# Reading a nanobody interface on an Rrf2 family regulator

The starting design is a nanobody that sits against an Rrf2 family transcriptional regulator from Corynebacterium, using both its framework and its binding loops, or CDRs. All structures and binding effects described here are predicted by computer, and none has been measured.

Target sequence: MNLTKFSDLGLRALMHMVGSGNARTTAREVAEAINAPRTHVSKVISRLTEFGIIDATRGRGGGITLVDGAEDYSVGAIVRFLEGPSPVIDCEHPHPCPFNVNCRLQHELAQAQEAFFASLDAVAIKDITPVRPQVPHQA

Starting nanobody: QWQLVESGGGLVQAGGSLRLSCTASGFTGIFIRMGWYRQTAGNEREWVAFIILVGFKVYADSVKGRFTISRDNAKNTVYLQMNSLKPEDTAVYYCAALAMGADTTSWGQGTPVTVSS

In silico complex, binder last:
Amino acid sequence: MNLTKFSDLGLRALMHMVGSGNARTTAREVAEAINAPRTHVSKVISRLTEFGIIDATRGRGGGITLVDGAEDYSVGAIVRFLEGPSPVIDCEHPHPCPFNVNCRLQHELAQAQEAFFASLDAVAIKDITPVRPQVPHQA
Amino acid sequence: QWQLVESGGGLVQAGGSLRLSCTASGFTGIFIRMGWYRQTAGNEREWVAFIILVGFKVYADSVKGRFTISRDNAKNTVYLQMNSLKPEDTAVYYCAALAMGADTTSWGQGTPVTVSS
């Protein structure tokens, strides 16, 4: 099981925003901070706004912040949302699998996929966000 | 114009239970999130629990395992079941909701909860 780059960017954006004390910021600033393409980061921020963990404000003085309690949101819930309902294997494409009816492989892999997400359900964003001991500065 | 209407607050002994309700009367849209804050005298409001659009529930550490949030979409109502109450849970509890497309959170007027030791 591999997380998509989209989910990886989503988690990195959230880790950055939590670790920075939730100062109002922009998609551009987040993209710079996590060293990622601005267009990709903008898309993931839109999805996270839809999820309900990011607040976006338009206009002058606008930008993005995390909602209250965001650092306690479940990593598993976030990843499930960003990944969508895709199964581990596709028994219908490119062609229907001849073992599709009552397929034991599909059932076992679906259980494994659920175990992957379930292991993250108890993990909060704050648990994966580095403590900010101040990045060592080489003066 | 729609509004948030809270009920269920009151006085209870430590170890007791209360159930708060919050109804979005007249609302016909979709909420991104709906839930509860609380405020003690001299302090800022603090978040307690939310239920978000996809149904995921999040709780502050201080209430996990004791409080349960739930939603009845047919009634546009969110509930907070508060069990094993402690004197530290004494506060005014506010319903809060963010509608899809809204710029700001909507607030109820608050319902006082007092937990006596």

Residues are numbered sequentially along each chain, not by an antibody scheme. In the binder's CDR2, Ile52, Val54, Phe56 and Val58 cover a largely hydrophobic target patch around Phe51, Tyr73, Ala77 and Phe81. Arg33 of CDR1 forms a salt bridge with the target's Asp55. From the framework, Tyr37 hydrogen-bonds to the target's Asp68, and Trp47 lies over its Asp68, Gly69 and Asp72. The binder's Asp61 pairs with the target's Lys126 but also sits near the like charge of that same Asp72.

## CDR2 and the neighboring arginine

The first mutant has histidine in place of Arg33 and valine in place of Phe56. The arginine pairs with the target's Asp55 and leans on its Val67, while the phenylalanine covers target residues Tyr73, Ser74 and Ala77. The combination is expected to hurt, and the starting design is kept. No reliable bound arrangement emerges. Both new side chains may be too short to reach their partners, though their effects cannot be separated.

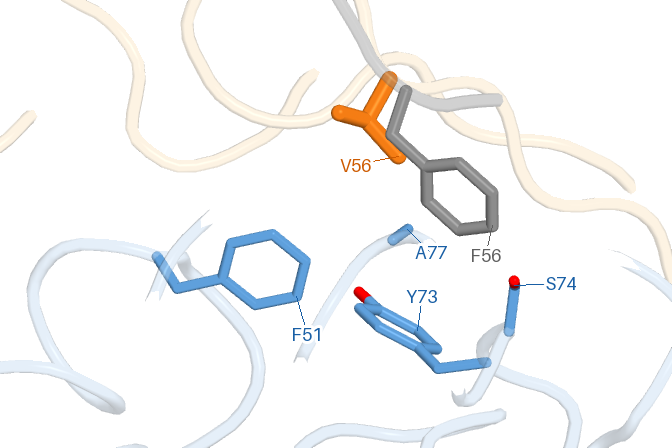
Valine in place of Phe56 is overlaid on the earlier pose, with the old side chain gray, the new one orange, and the target's Phe51, Tyr73, Ser74 and Ala77 blue. Only one of the repeated predictions is pictured each time, with dashes for its possible hydrogen bonds; the description keeps to bonds found in a majority of the models.

Next come tyrosine in place of Phe50, which grazes the target's Asp68, and leucine in place of Val54, which rests on the target's Phe51 and Phe81. The calculation disfavors this mutant. Its placement is uncertain, so contacts offer no explanation. Both substitutions add a little bulk, and there may be no room for one of them.

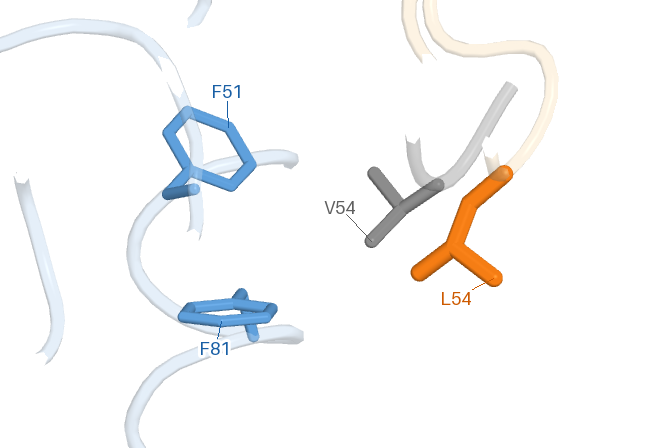
Leucine in place of Val54 is overlaid on the earlier pose beside the target's Phe51 and Phe81.

Another mutant combines leucine in place of Ile52 with lysine in place of Val54. Both original residues touch the target's Phe51, with the isoleucine also meeting its Tyr73 and the valine its Phe81. The result is expected to be a weaker binder than the start, and it has no dependable pose. Burying a charge against aromatic rings is a plausible cost, but the lysine is not tested alone.

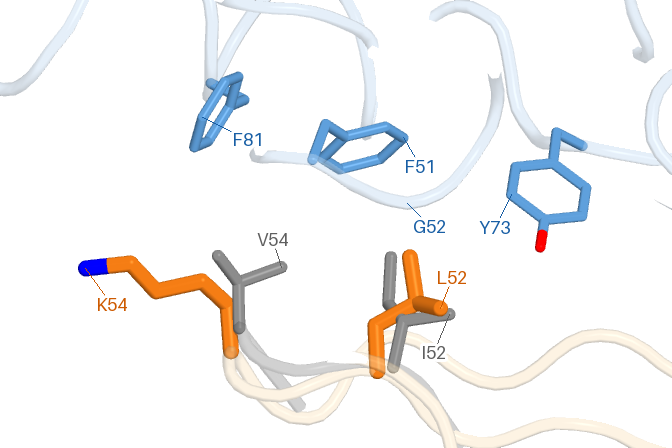
Leucine in place of Ile52 and lysine in place of Val54 appear with the target's Phe51, Gly52, Tyr73 and Phe81.

Asparagine in place of Arg33 changes only the residue that reaches the target's Asp55 and Val67. This substitution is expected to hurt. The complex cannot be modelled with confidence, but a short, neutral amide cannot make a salt bridge, which suggests that arginine's charge, length or both matter here.

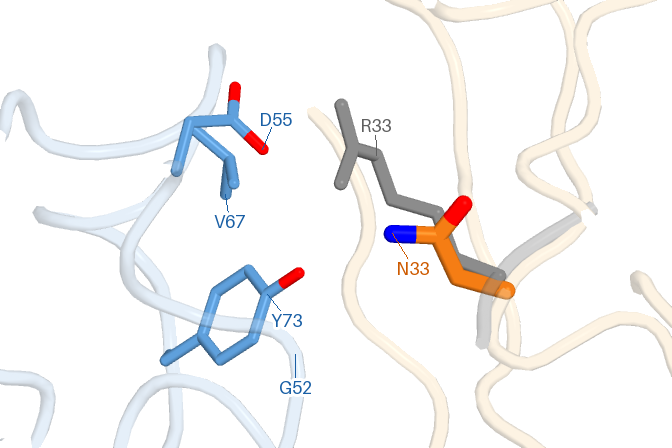
Asparagine in place of Arg33 is laid onto the earlier pose near the target's Gly52, Asp55, Val67 and Tyr73.

Glutamate in place of Val54 is paired with glycine in place of Asp103. The valine lies against the target's Phe51 and Phe81, whereas the aspartate, in CDR3, has no steady partner. The pair is disfavored by the calculation, which settles on no clear pose. A carboxylate probably suits those rings poorly, and glycine could also loosen CDR3.

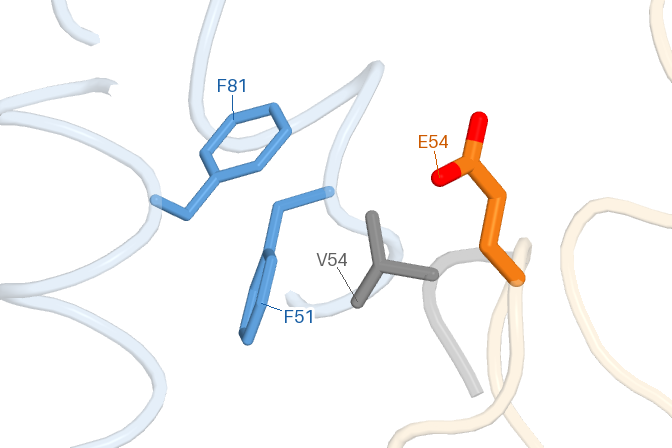
Glutamate in place of Val54 is superimposed on the earlier pose with the target's Phe51 and Phe81.

At the end of the CDR2 contact strip, histidine goes in place of Val58, which touches the target's Asp72 and Tyr73. Weaker binding is predicted, so the start remains the best design so far. Where this mutant sits is unclear, but a larger, polar ring may fit badly in a space filled by compact valine.

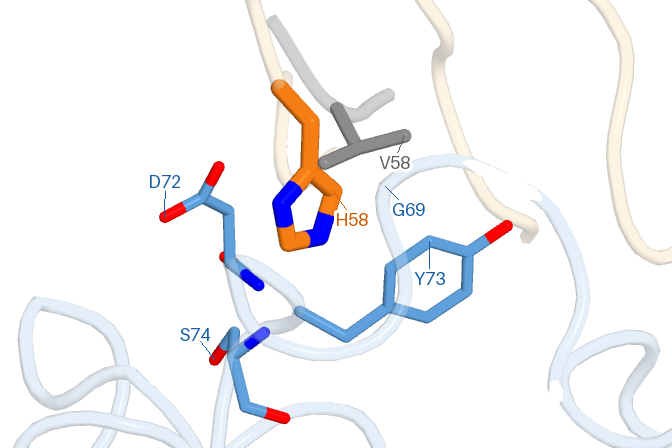
Histidine in place of Val58 is shown with the target's Gly69, Asp72, Tyr73 and Ser74.

## CDR3 and the charged residues facing it

The next mutant carries lysine in place of Leu98, a residue that only brushes the target's Asp55. The modelled interface improves greatly, and this becomes the best design so far. The lysine forms a salt bridge with that aspartate. A likely reading is that a polar side chain suits this acidic neighborhood much better than a greasy one, with the charge pairing as one possible contribution.

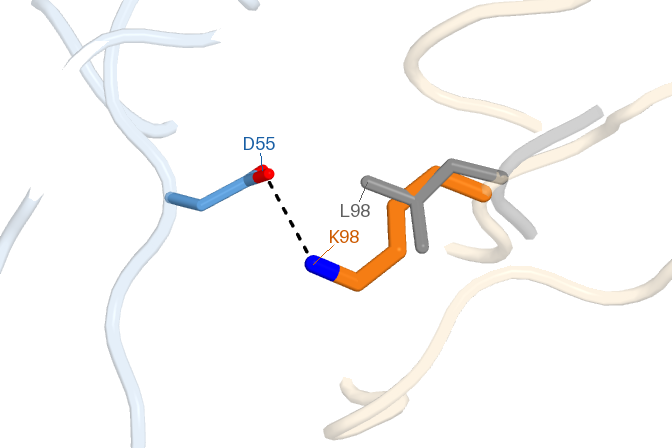
Lysine in place of Leu98 is shown with the target's Asp55.

With Lys98 carried forward, isoleucine goes in place of Asp103, which in this design forms a salt bridge with the target's Arg58. The substitution is expected to hurt and is set aside. Isoleucine still rests against the arginine, but nonpolar contact apparently does not repay the lost charge attraction. Notice that a residue with no partner in one design can acquire one after a change nearby.

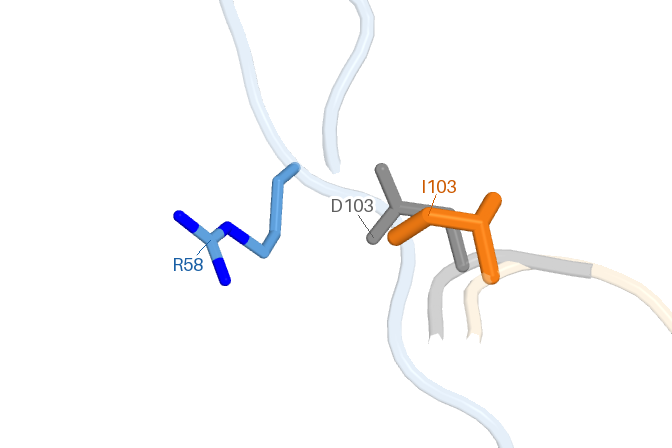
Isoleucine in place of Asp103 appears beside the target's Arg58.

Now take lysine in place of Phe56 together with histidine in place of Lys98. The phenylalanine covers the target's Tyr73, Ser74 and Ala77, and the outgoing lysine pairs with its Asp55. This mutant is expected to be a far weaker binder than the best design so far, and no trustworthy pose is found. Putting a charge on the hydrophobic patch could be costly, although this pair alone cannot apportion the loss.

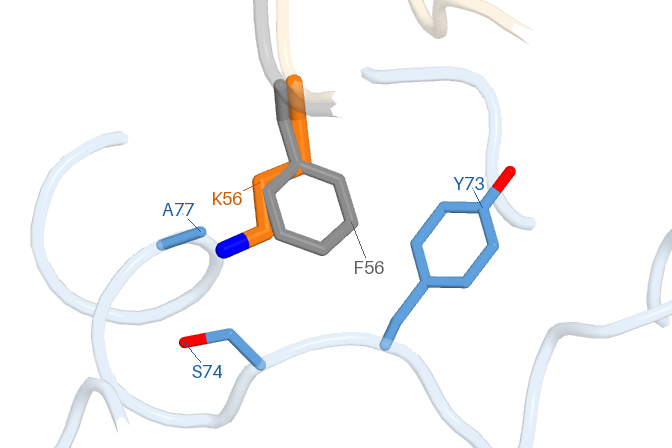
Lysine in place of Phe56 is overlaid on the earlier pose with the target's Tyr73, Ser74 and Ala77.

Arginine in place of Met100 alters a CDR3 position that has no lasting contact with the target. The substitution is expected to help, and it joins Lys98 in the best design so far. The arginine makes a salt bridge with the target's Glu50, so the gain probably comes from engaging an acidic group that methionine leaves unused.

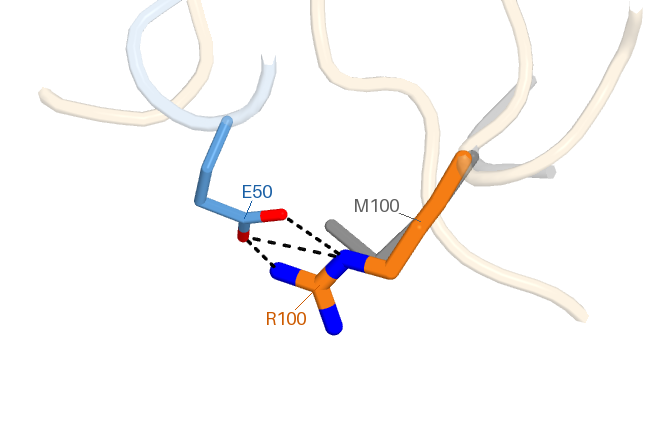
Arginine in place of Met100 is shown with the target's Glu50.

At the same position, tryptophan in place of Arg100 exchanges the partner of the target's Glu50 for a large aromatic ring. The modelled interface deteriorates, and arginine stays. Tryptophan does lie against the glutamate, which suggests that complementary charge is worth more here than contact alone.

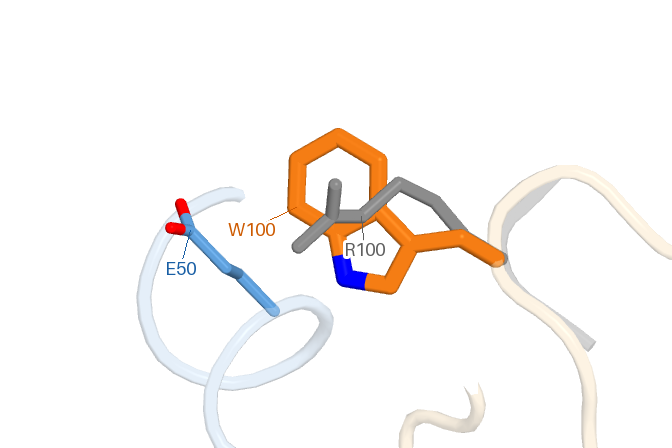
Tryptophan in place of Arg100 appears beside the target's Glu50.

Histidine in place of Lys98 now comes on its own, replacing the side chain that pairs with the target's Asp55. Predicted binding is essentially unchanged, and the design keeps lysine. Histidine hardly reaches the aspartate, so this salt bridge seems dispensable, at least with the binder's Arg100 present. The earlier gain may owe much to exchanging leucine for something polar. The result also casts suspicion on the binder's Lys56 in the earlier double mutant, though the backgrounds differ.

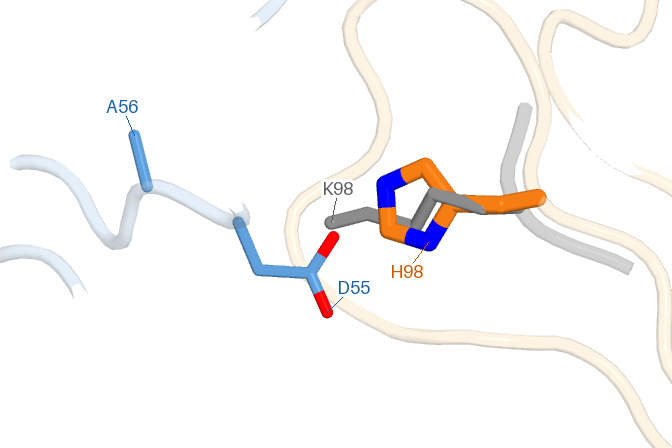
Histidine in place of Lys98 is shown with the target's Asp55 and Ala56.

## CDR2 around the target's Tyr73

Methionine in place of Phe50 is combined with leucine in place of Ile52. In the current design, the phenylalanine rests on the target's Asp68 and the isoleucine on its Phe51 and Tyr73. The calculation favors this mutant, and both substitutions are carried forward. Methionine only skims the target's Asp68 and Tyr73, while leucine keeps both aromatic contacts and adds the target's Gly52. Leucine's different branching may fit the patch better, but neither substitution can take the credit alone.

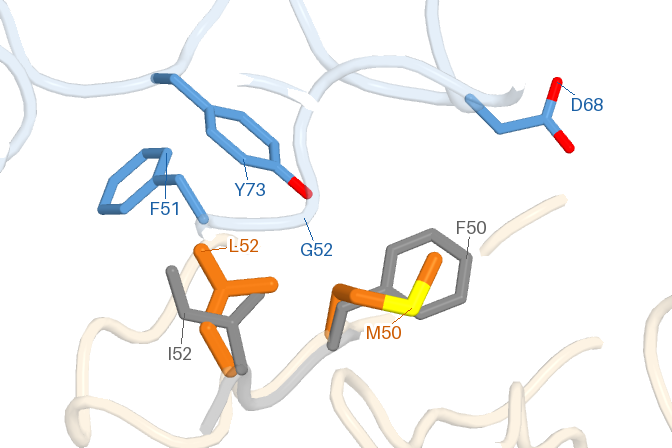
Leucine in place of Ile52 and methionine in place of Phe50 appear with the target's Phe51, Gly52, Asp68 and Tyr73.

Asparagine in place of Arg33 returns, this time with leucine in place of Phe56. The arginine engages the target's Asp55 and Val67, and the phenylalanine its Tyr73, Ser74 and Ala77. The modelled interface deteriorates sharply, and neither substitution is kept. Asparagine hydrogen-bonds to the backbone of the target's Gly52 but gives up both of arginine's partners, while leucine loses touch with the target's Ser74. The missing salt bridge is a likely contributor, since asparagine alone is also disfavored, and reduced packing may add to the cost.

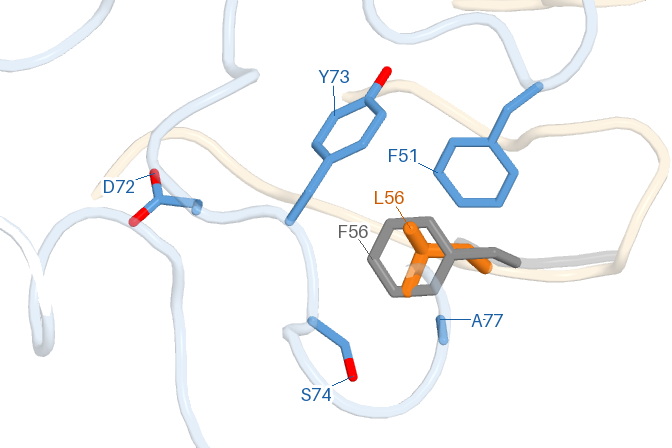
Leucine in place of Phe56 is shown among the target's Phe51, Asp72, Tyr73, Ser74 and Ala77.

Phenylalanine in place of Met50 restores the original residue where methionine lightly touches the target's Asp68 and Tyr73. With it comes methionine in place of Phe56, the ring covering the target's Tyr73, Ser74 and Ala77. This mutant is expected to be a stronger binder, and both substitutions are kept. The binder's Phe50 again rests on the target's Asp68, and Met56 retains the partners of the ring it replaces. Nearby, the binder's Arg33 gains a hydrogen bond to the backbone of the target's Gly52, as Leu52 loses contact with that glycine. Flexible methionine may let the surfaces settle together, but the restored phenylalanine could equally contribute.

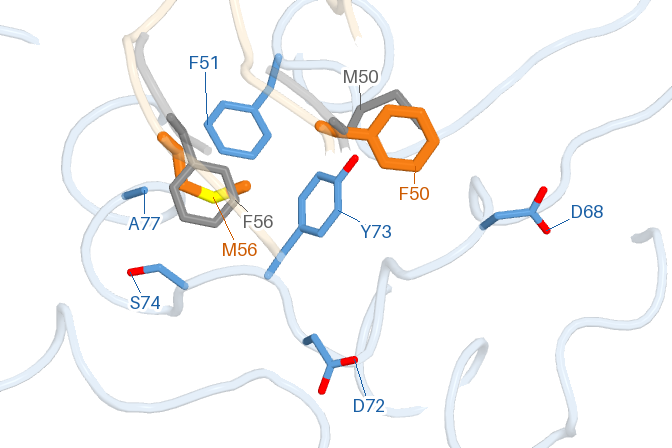
Methionine in place of Phe56 and phenylalanine in place of Met50 appear with the target's Phe51, Asp68, Asp72, Tyr73, Ser74 and Ala77.

## The interface as a whole

That last mutant is the best design overall, with a confidently modelled interface and predicted binding far better than the start's. It has leucine in place of Ile52, methionine in place of Phe56, lysine in place of Leu98 and arginine in place of Met100.

Final nanobody: QWQLVESGGGLVQAGGSLRLSCTASGFTGIFIRMGWYRQTAGNEREWVAFILLVGMKVYADSVKGRFTISRDNAKNTVYLQMNSLKPEDTAVYYCAAKARGADTTSWGQGTPVTVSS

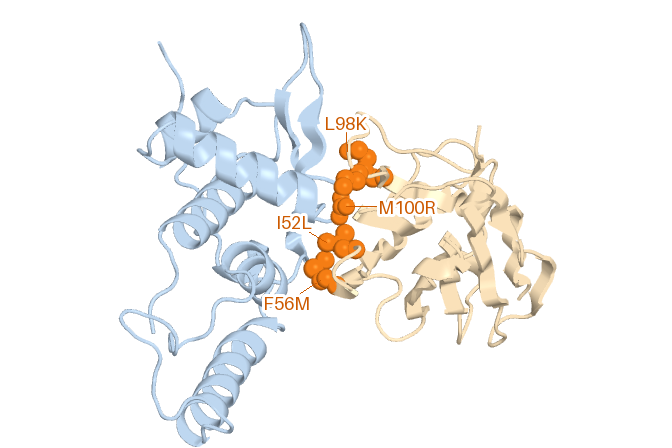
The whole final complex is shown with the target pale blue, the binder pale orange, and the side chains that differ from the start as orange spheres.

The predictions favor a hydrophobic CDR2 over the target's Phe51, Tyr73, Ala77 and Phe81, with leucine at binder position 52, methionine at 56 and compact valines at 54 and 58. Beside them, the binder's Tyr37, Trp47 and Phe50 meet the target's Asp68, although the first two are never varied.

Around this core, the calculations prefer polar, complementary partners. The binder's Arg33 pairs with the target's Asp55, and lysine or histidine serves at neighboring binder position 98. The binder's Asp103 pairs with the target's Arg58. Arginine is favored at binder position 100, although its salt bridge to the target's Glu50 is not among the final model's contacts.

The designs to avoid, by these predictions, are those that shorten the binder's Arg33, put histidine at 58, or trade the charges at 100 and 103 for hydrophobic bulk. Charges at binder positions 54 and 56, seen only in double mutants, are also disfavored each time they appear.